Edits to a nanobody directed at a FIMAH domain-containing protein

Target, a FIMAH domain-containing protein from Acrocarpospora corrugata (possibly one domain of it): MQTVQTVKFSLWTSTDEISALIDRFKAERKLTPAAAVKLQVRSARVMVSEDKGRERDKKKIVKKLERFVEAVNDPKIVSDAQIKATLLRDANALIVENGGTPEN

Starting binder, a 118-residue nanobody (VHH): QVQLQESGGGLVQAGGSLRLSCAASGSTFSDLNFGWYRQAPGKEREFVAAIIFTGRTNYADSVKGRFTISRDNAKNTVYLQMNSLKPEDTAVYYCAVITDRYDEAPYWGQGTQVTVSS

In silico complex, binder last:
Amino acid sequence: MQTVQTVKFSLWTSTDEISALIDRFKAERKLTPAAAVKLQVRSARVMVSEDKGRERDKKKIVKKLERFVEAVNDPKIVSDAQIKATLLRDANALIVENGGTPEN
Amino acid sequence: QVQLQESGGGLVQAGGSLRLSCAASGSTFSDLNFGWYRQAPGKEREFVAAIIFTGRTNYADSVKGRFTISRDNAKNTVYLQMNSLKPEDTAVYYCAVITDRYDEAPYWGQGTQVTVSS
């Protein structure tokens, strides 16, 4: 019997990419350290939900991603329009992949 | 509610080290995110370091490489190891619970004084 492996690895990689982007933007001084912490907390909550979840967790993953999007849309956290667009694109792609509807 | 109690401040010579502790009481220490902030006389409170519930850390540029934040979930305690201290590190250091909720300010401890003499 062959191993069946699939699908969920791309989602895992995408949340790791968001975390790496936040670190890069902080290193480029486009995010303050305090803002980076707030974004990393919300990204980490998505990642933990993915680890625990098999099927029922898609709704929870979407909710956590929506919380992340709320922080990205707060100009006190992310004031640079290019950074905002980059983070929203990745977060909304993950929302759609988990059955949610993207929001601005 | 979470209660925070800082300790470990004091007077130290430049180049020296101190370790600050922050004891947290209340529910679910392991779910919380913690930070250290500091305020020098006549200056605004500034971010120093954070450790989130996963153990991931973040530092202000001015302390990176010299300070290390850590947590011990068994003891409900957060630490700030401060090495290679400089006179400009002189401040009141505050432990804080960092919220991830929109528009919420951190919960603060009462602070501990660190004085670095040259």
């Amino acid at each position: 019997m062959q191993t069946v492996q699939t699908v969920k690895f791309s989602l895992w990689t995408s949340t790791d990419e968001i975390s790496a982007l936040i670190d890069r933007f902080k290193a480029e001084r486009k995010l303050t350290p305090a803002a980076a912490v707030k974004l990393q907390v919300r990204s980490a909550r998505v990642m933990v939900s993915e680890d625990k979840g098999r099927e029922r967790d898609k709704k929870k993953i979407v909710k956590k991603l929506e919380r992340f999007v709320e922080a990205v849309n707060d100009p006190k956290i992310v004031s640079d329009a290019q950074i905002k667009a980059t983070l929203l694109r990745d977060a909304n792609a993950l929302i759609v992949e988990n059955g949610g509807t993207p929001e601005n | 509610q979470v209660q925070l109690q800082e300790s470990g401040g004091g007077l130290v010579q430049a180049g020296g080290s101190l370790r600050l502790s922050c004891a947290a009481s209340g529910s679910t220490f392991s779910d919380l995110n913690f930070g250290w902030y500091r305020q020098a006389p006549g200056k605004e409170r500034e971010f120093v370091a954070a450790i989130i519930f996963t153990g991931r850390t973040n530092y202000a540029d001015s302390v990176k490489g010299r300070f290390t934040i850590s947590r011990d979930n068994a003891k409900n305690t957060v630490y700030l190891q401060m090495n290679s201290l400089k006179p400009e590190d002189t401040a009141v250091y505050y432990c804080a619970v960092i919220t991830d909720r929109y528009d919420e300010a951190p919960y603060w401890g009462q602070g501990t004084q660190v004085t670095v003499s040259s």

The site is mostly helical. Target Pro33, Val37, Val41, Ala44 and Val48 form a nonpolar strip, bordered by charged residues including Asp23, Lys26, Arg29, Arg42, Arg45 and Asp74. The starting binder meets it with all three CDR loops and part of its framework. Numbering is sequential along each chain and follows no antibody scheme.

All structures and binding outcomes here are computed, not measured. Each design is made from, and compared with, the best so far, called the reference.

Design 1. N33S+I52V is expected to weaken the complex. In the starting binder, Asn33 (CDR1) and Ile52 (CDR2) both rest against target Val41. Shortening both may leave that valine poorly covered, but the model cannot place the variant reliably, and the edits' effects cannot be separated.

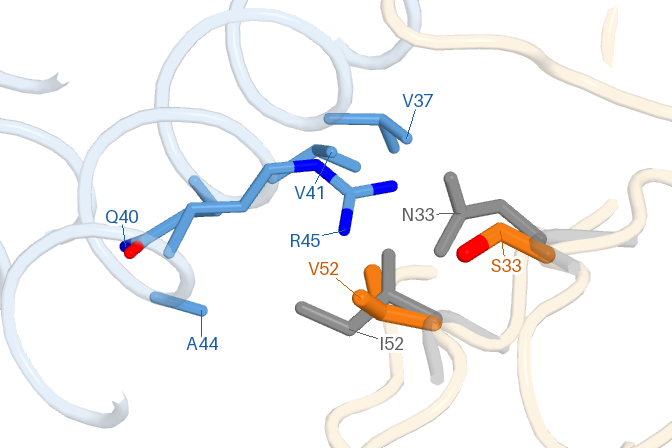
N33S+I52V on the reference pose near target Val41, with old side chains gray, new ones orange and target residues blue. Only one of the repeated predictions is pictured each time, with dashes for its possible hydrogen bonds; the text follows the consensus of the predictions, so the two can differ.

Design 2. Following A50W, predicted affinity is roughly maintained. Binder Ala50 (CDR2) lies against target Val37, whereas the tryptophan meets target Ala44 and Met47 in a different binding pose. The large ring probably cannot fit where the methyl group sits, and the new arrangement offers no advantage. The reference is unchanged.

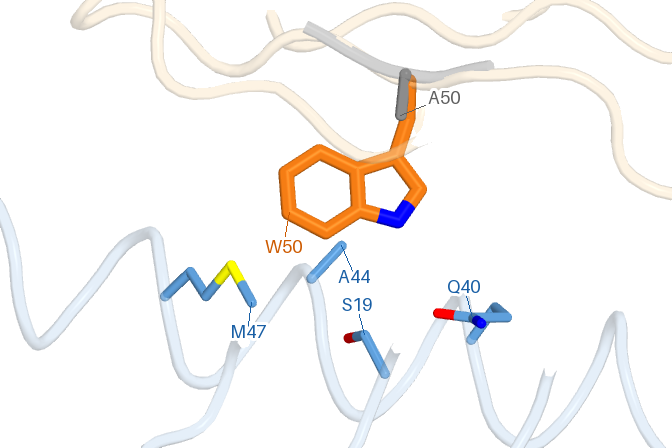
A50W near target Ala44 and Met47, with the old binder overlaid on the new pose.

Design 3. The F53D+Y102F variant looks like a much worse binder in the model. In the reference, Phe53 (CDR2) covers target Ala44, Arg45 and Val48, and Tyr102 (CDR3) leans on target Asp74. No dependable pose emerges. Placing a carboxylate on a largely nonpolar patch is a plausible cause, though the lost tyrosine hydroxyl may contribute.

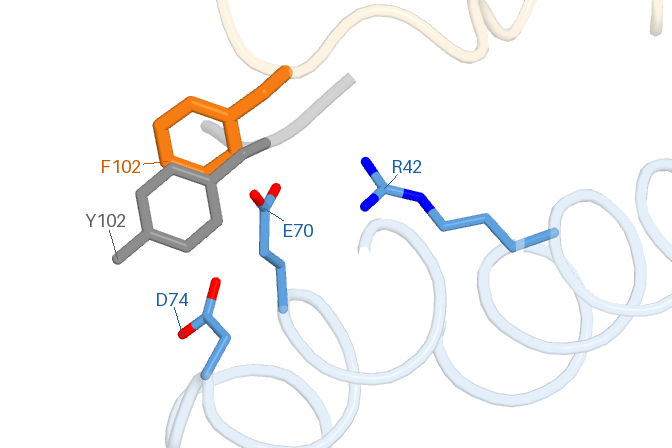
Y102F on the reference pose, with target Arg42, Glu70 and Asp74.

Design 4. According to the model, N58L likely enhances binding greatly. Binder Asn58 (CDR2) hydrogen-bonds to target Lys26 and the backbone of target Pro33, and contacts target Val37. Leucine gives up those bonds and nestles against target Ala36 and Val37. Burying hydrocarbon on this surface apparently pays better than burying an amide, which must first shed water. This design becomes the reference.

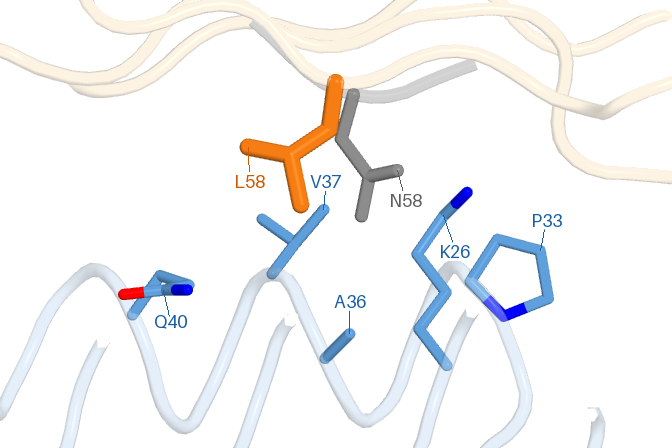
N58L among target Lys26, Pro33, Ala36, Val37 and Gln40.

Design 5. When D100W is introduced, predicted binding is sharply weakened. Binder Asp100 (CDR3) forms a salt bridge with target Arg45, makes a backbone-mediated hydrogen bond with target Arg42 and contacts target Val41. The variant's placement is uncertain, but a bulky, neutral ring presumably suits this arginine-lined spot less well than a compact acid.

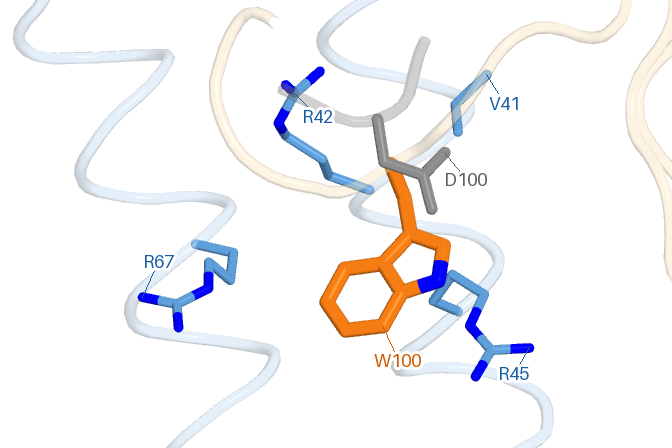
D100W with target Val41, Arg42, Arg45 and Arg67.

Design 6. F53A+L58Y is expected to weaken the complex substantially. Binder Tyr58 hydrogen-bonds to target Asp23 and Gln40 and keeps contact with Val37, though not Ala36. Binder Ala53, however, loses the phenylalanine's hold on the target. Also gone are binder Ile52's contact with target Val41 and binder Tyr59's backbone hydrogen bond to target Lys26. Either edit could be responsible, and the new polar contacts evidently do not compensate.

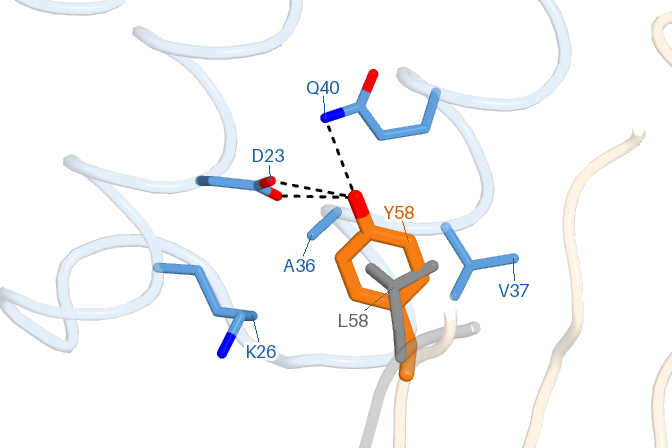
L58Y among target Asp23, Lys26, Ala36, Val37 and Gln40.

Design 7. Following F53D+R101Q, predicted affinity falls steeply, and no reliable pose is found. Binder Arg101 (CDR3) has no persistent target contact in the reference, so suspicion falls on replacing the Phe53 ring over target Ala44 and Val48. Design 3 shares that edit and fares similarly, although neither tests it alone.

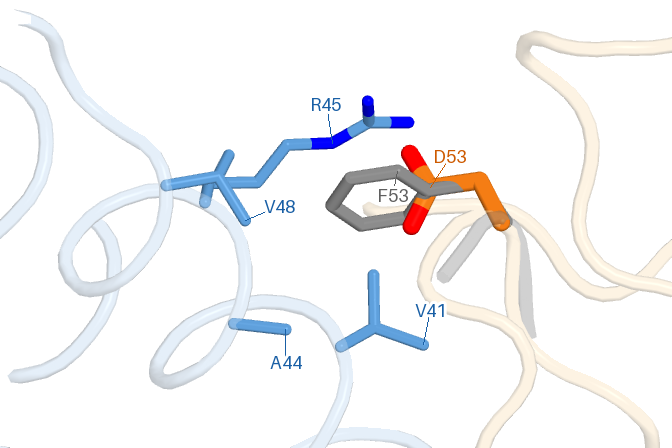
F53D on the reference pose, with target Val41, Ala44, Arg45 and Val48.

Design 8. The L58N+Y102D variant is modelled as a worse binder. The pose shifts, and binder Asn58 only grazes target Ser19 and Met47, leaving the leucine's site on Ala36 and Val37. Binder Asp102, replacing a tyrosine with no lasting contact in this reference, gains a salt bridge to target Arg67 and a backbone-mediated hydrogen bond with target Arg45. Reversal of the edit from design 4 probably outweighs these additions.

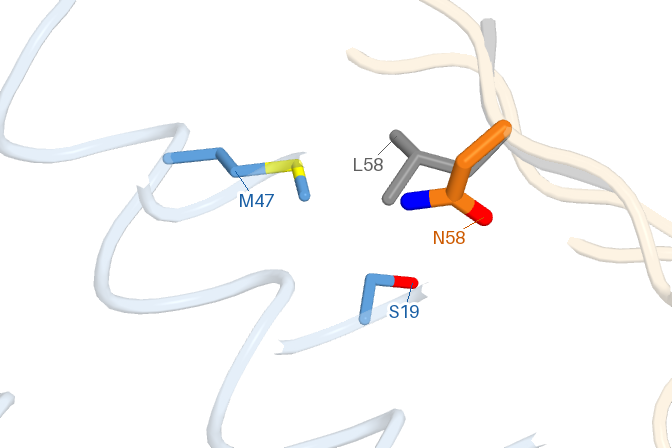
L58N near target Ser19 and Met47, with the old binder overlaid on the new pose.

Design 9. From what the model says, R101Y likely has little effect on binding. Binder Arg101 holds no stable contact, and the tyrosine merely brushes target Arg42 and Arg67. The position seems peripheral enough to accept either side chain. The edit is not kept.

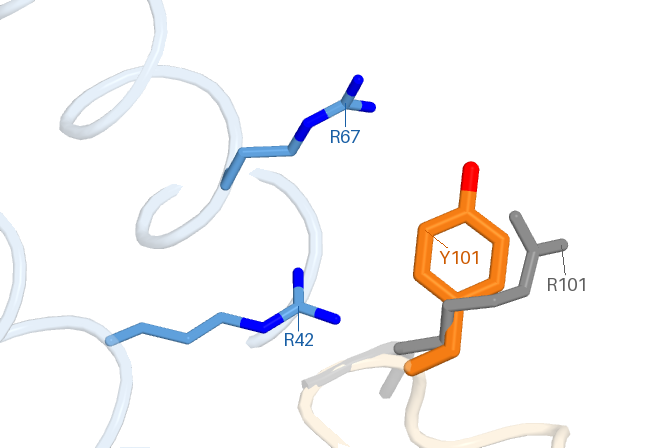
R101Y near target Arg42 and Arg67.

Design 10. When R56K+P106S is introduced, predicted binding improves. Binder Lys56 (CDR2) preserves the arginine's salt bridge to target Asp23 and its contact with Gln40, but drops the hydrogen bond to Ser19. Binder position 106 (CDR3) stays off the target as either proline or serine. The contacts do not explain the gain, and neither edit can be credited alone. Both pass into the reference.

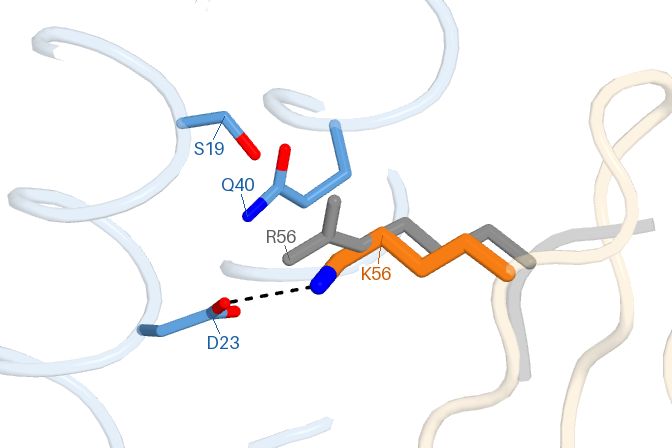
R56K with target Ser19, Asp23 and Gln40.

Design 11. N33S+D100E is expected to strengthen the complex. Binder Glu100 retains the salt bridge to target Arg45 and the contact with Val41, and makes a backbone-mediated hydrogen bond with target Arg42. Binder Ser33 touches Val41 more lightly than asparagine does, while binder Ile52 and Leu58 now reach target Gln40. A longer acid and a smaller CDR1 residue may together let CDR2 settle closer. Both edits join the reference.

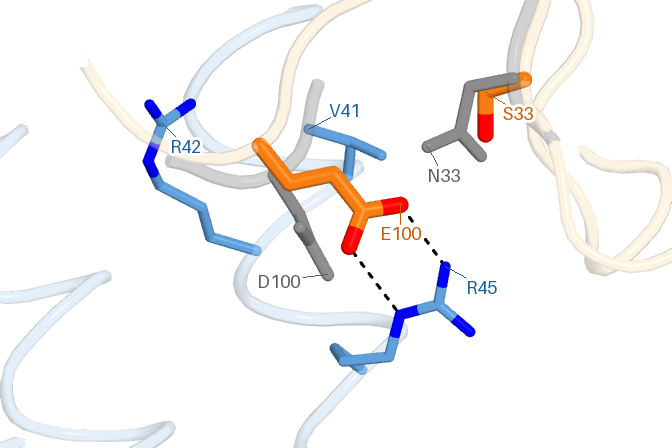
N33S+D100E with target Val41, Arg42 and Arg45.

Design 12. Following Y102D, predicted affinity is about the same. In the current reference, binder Tyr102 lies against target Glu70 and Asp74 and hydrogen-bonds to the latter. Aspartate instead forms a salt bridge with target Arg42, but sits close to the like charge of Glu70. Attraction and repulsion may roughly cancel, and the tyrosine stays.

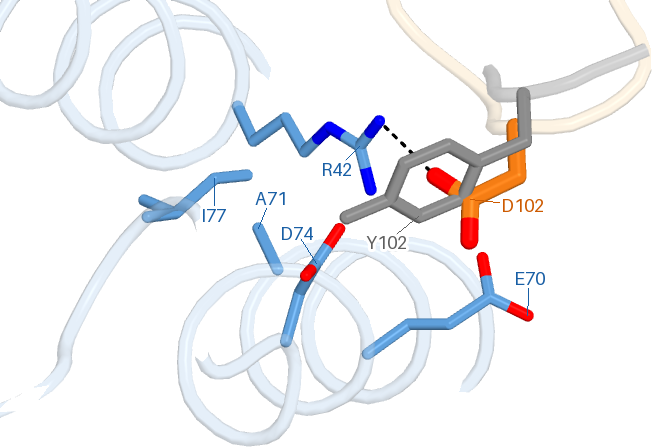
Y102D with target Arg42, Glu70 and Asp74.

Design 13. The F53T+E100D variant looks like a far worse binder in the model. Binder Phe53 spans target Val41, Ala44, Arg45 and Val48, whereas threonine scarcely reaches Ala44, which binder Thr54 now contacts. Binder Asp100 pairs with target Arg45 and Arg67, but binder Asp31 (CDR1) loses its bonds to Arg45, and Ile52 leaves target Gln40. Since earlier references accommodate Asp100, the missing ring is the likelier cause, though this is not isolated.

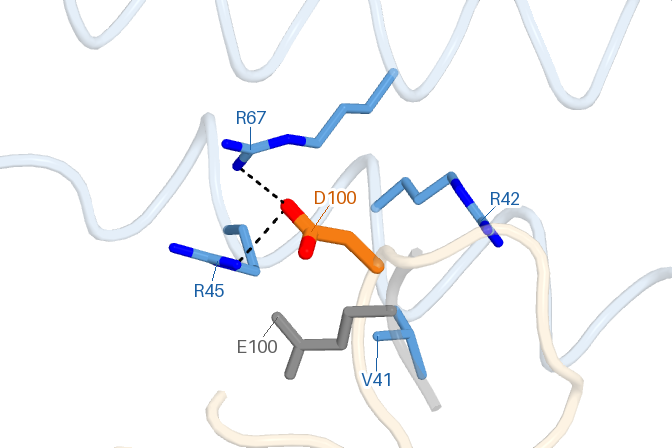
E100D with target Val41, Arg42, Arg45 and Arg67.

Design 14. According to the model, L58P+E100R likely diminishes binding severely, and the variant has no trustworthy pose. Proline removes the leucine that contacts target Lys26, Ala36, Val37 and Gln40, and may distort the binder's strand. Arginine replaces the acidic partner of target Arg45 with a like charge. Either edit might suffice.

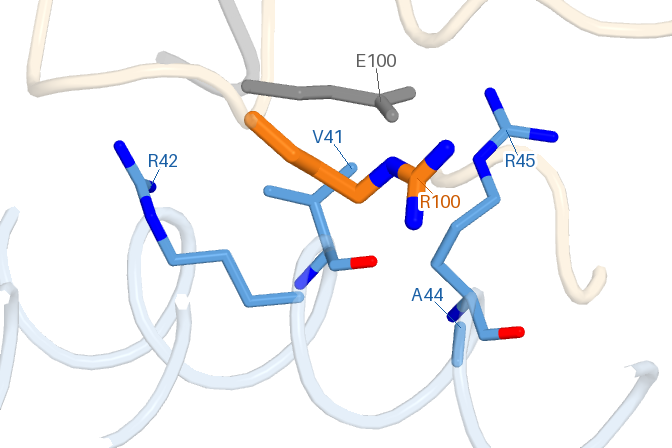
E100R on the reference pose, with target Val41, Arg42 and Arg45.

Design 15. When F53L+L58G is introduced, predicted binding is greatly weakened. Binder Leu53 keeps target Ala44 and Arg45 but misses Val41 and Val48, and Gly58 makes no lasting contact. Binder Asp31's salt bridge, Tyr59's hydrogen bond and Ile98's contact with target Val37 also disappear. Added contacts from binder Thr54 and Glu100 apparently cannot offset reduced coverage at both ends of the nonpolar strip.

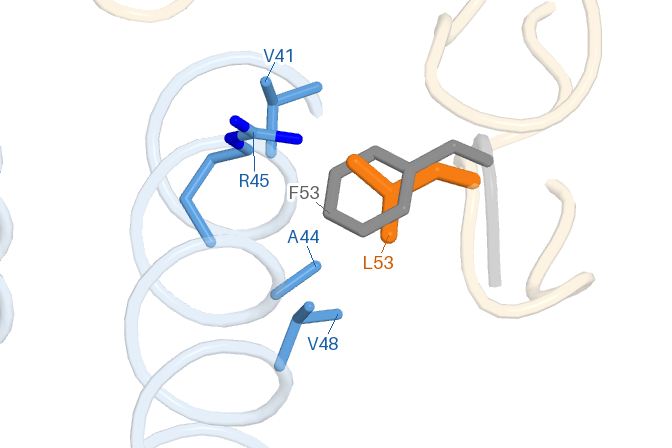
F53L with target Val41, Ala44, Arg45 and Val48.

Design 16. A50I+Y59R is expected to weaken the complex considerably. In the reference, binder Ala50 fits against target Val37, and Tyr59 (CDR2) bonds through its backbone to target Lys26. Isoleucine may crowd the valine, in keeping with the altered pose of design 2, and arginine adds positive charge near the lysine. With the variant's placement uncertain, both explanations are tentative.

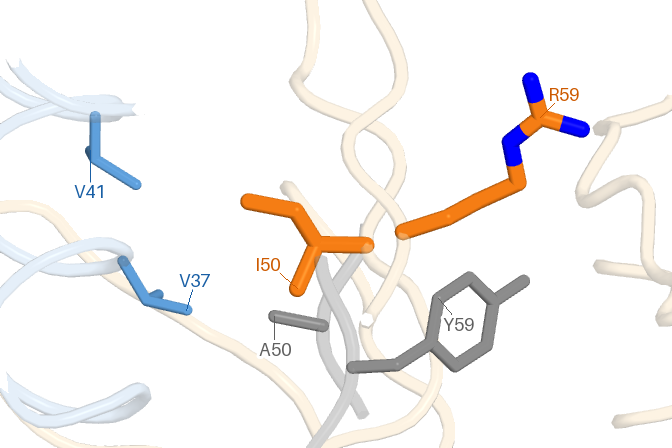
A50I+Y59R with target Val37 and Val41.

Design 17. Following K56L, predicted affinity drops sharply. Leucine keeps binder Lys56's contact with target Gln40 but cannot form its salt bridge to Asp23. Binder Ile52 also loses Gln40, while Glu100 gains contact with target Arg45. This single edit suggests that position 56 needs a positive charge, which both arginine and lysine supply.

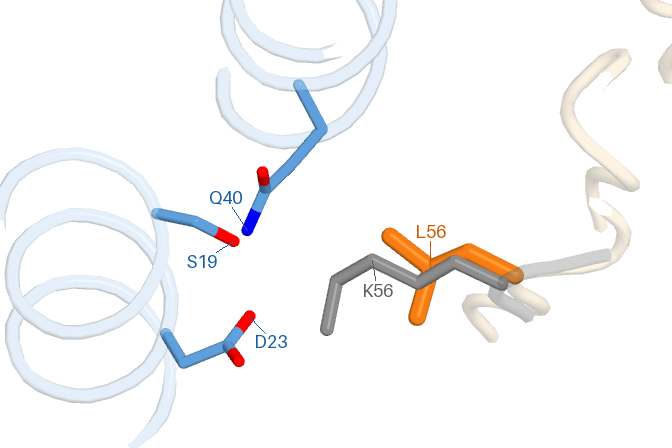
K56L with target Ser19, Asp23 and Gln40.

Design 18. The D31W+S33H variant is modelled as a much worse binder. Binder Trp31 retains the backbone-mediated hydrogen bond with target Arg45 but forfeits the aspartate's salt bridge. Binder His33 presses more fully on target Val41 than serine does, and Glu100 gains contact with Arg45. The lost charge pair or the added bulk in CDR1 could each account for the decline.

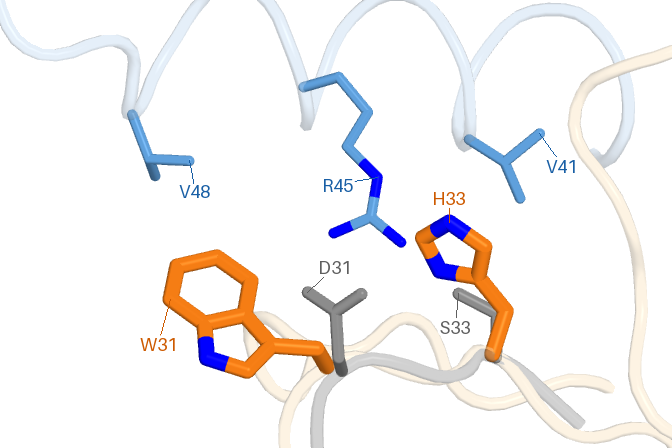
D31W+S33H with target Val41, Arg45 and Val48.

The best design overall is design 11, which carries N33S+R56K+N58L+D100E+P106S. It is predicted to bind far better than the starting nanobody, and its interface is modelled with confidence.

Final sequence: QVQLQESGGGLVQAGGSLRLSCAASGSTFSDLSFGWYRQAPGKEREFVAAIIFTGKTLYADSVKGRFTISRDNAKNTVYLQMNSLKPEDTAVYYCAVITERYDEASYWGQGTQVTVSS

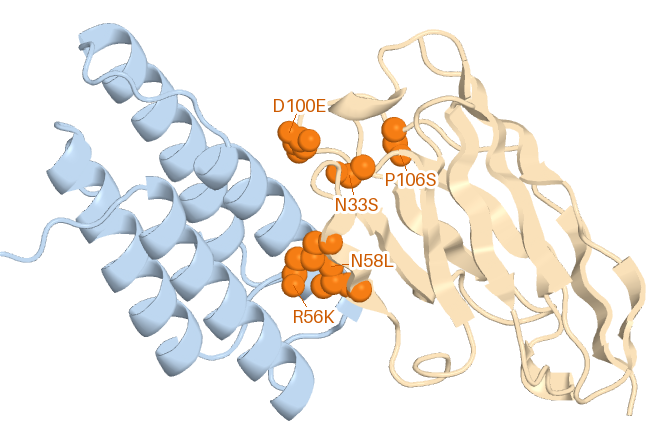
The final complex, with the target pale blue, the binder pale orange and side chains that differ from the start as orange spheres.

The predictions favor a binder that covers the target's nonpolar strip closely. Leucine at binder position 58, over target Ala36 and Val37, gives the clearest single gain. Phenylalanine at 53 spans target Val41 to Val48, and every design replacing it fares much worse, though always alongside another edit. Binder Phe47, Ala50, Ile52 and Ile98 complete the cover, with little apparent room for bulk at 50.

Around the strip, the predictions favor complementary charges: lysine or arginine at binder position 56 for target Asp23, and acids at 100 and probably 31 for target Arg45. The best design pairs Glu100 with a small serine at 33. Binder Asp61 also forms a salt bridge with target Arg29, although it is never varied. Positions 101 and 102 tolerate the single edits tried, without benefit.

The changes to avoid, on these predictions, are shrinking or adding polarity to the side chains at 53 and 58, removing the charge at 56, and placing bulky neutral or positive residues opposite target Arg45 at 31 or 100. New hydrogen bonds and salt bridges do not appear to repay lost nonpolar packing.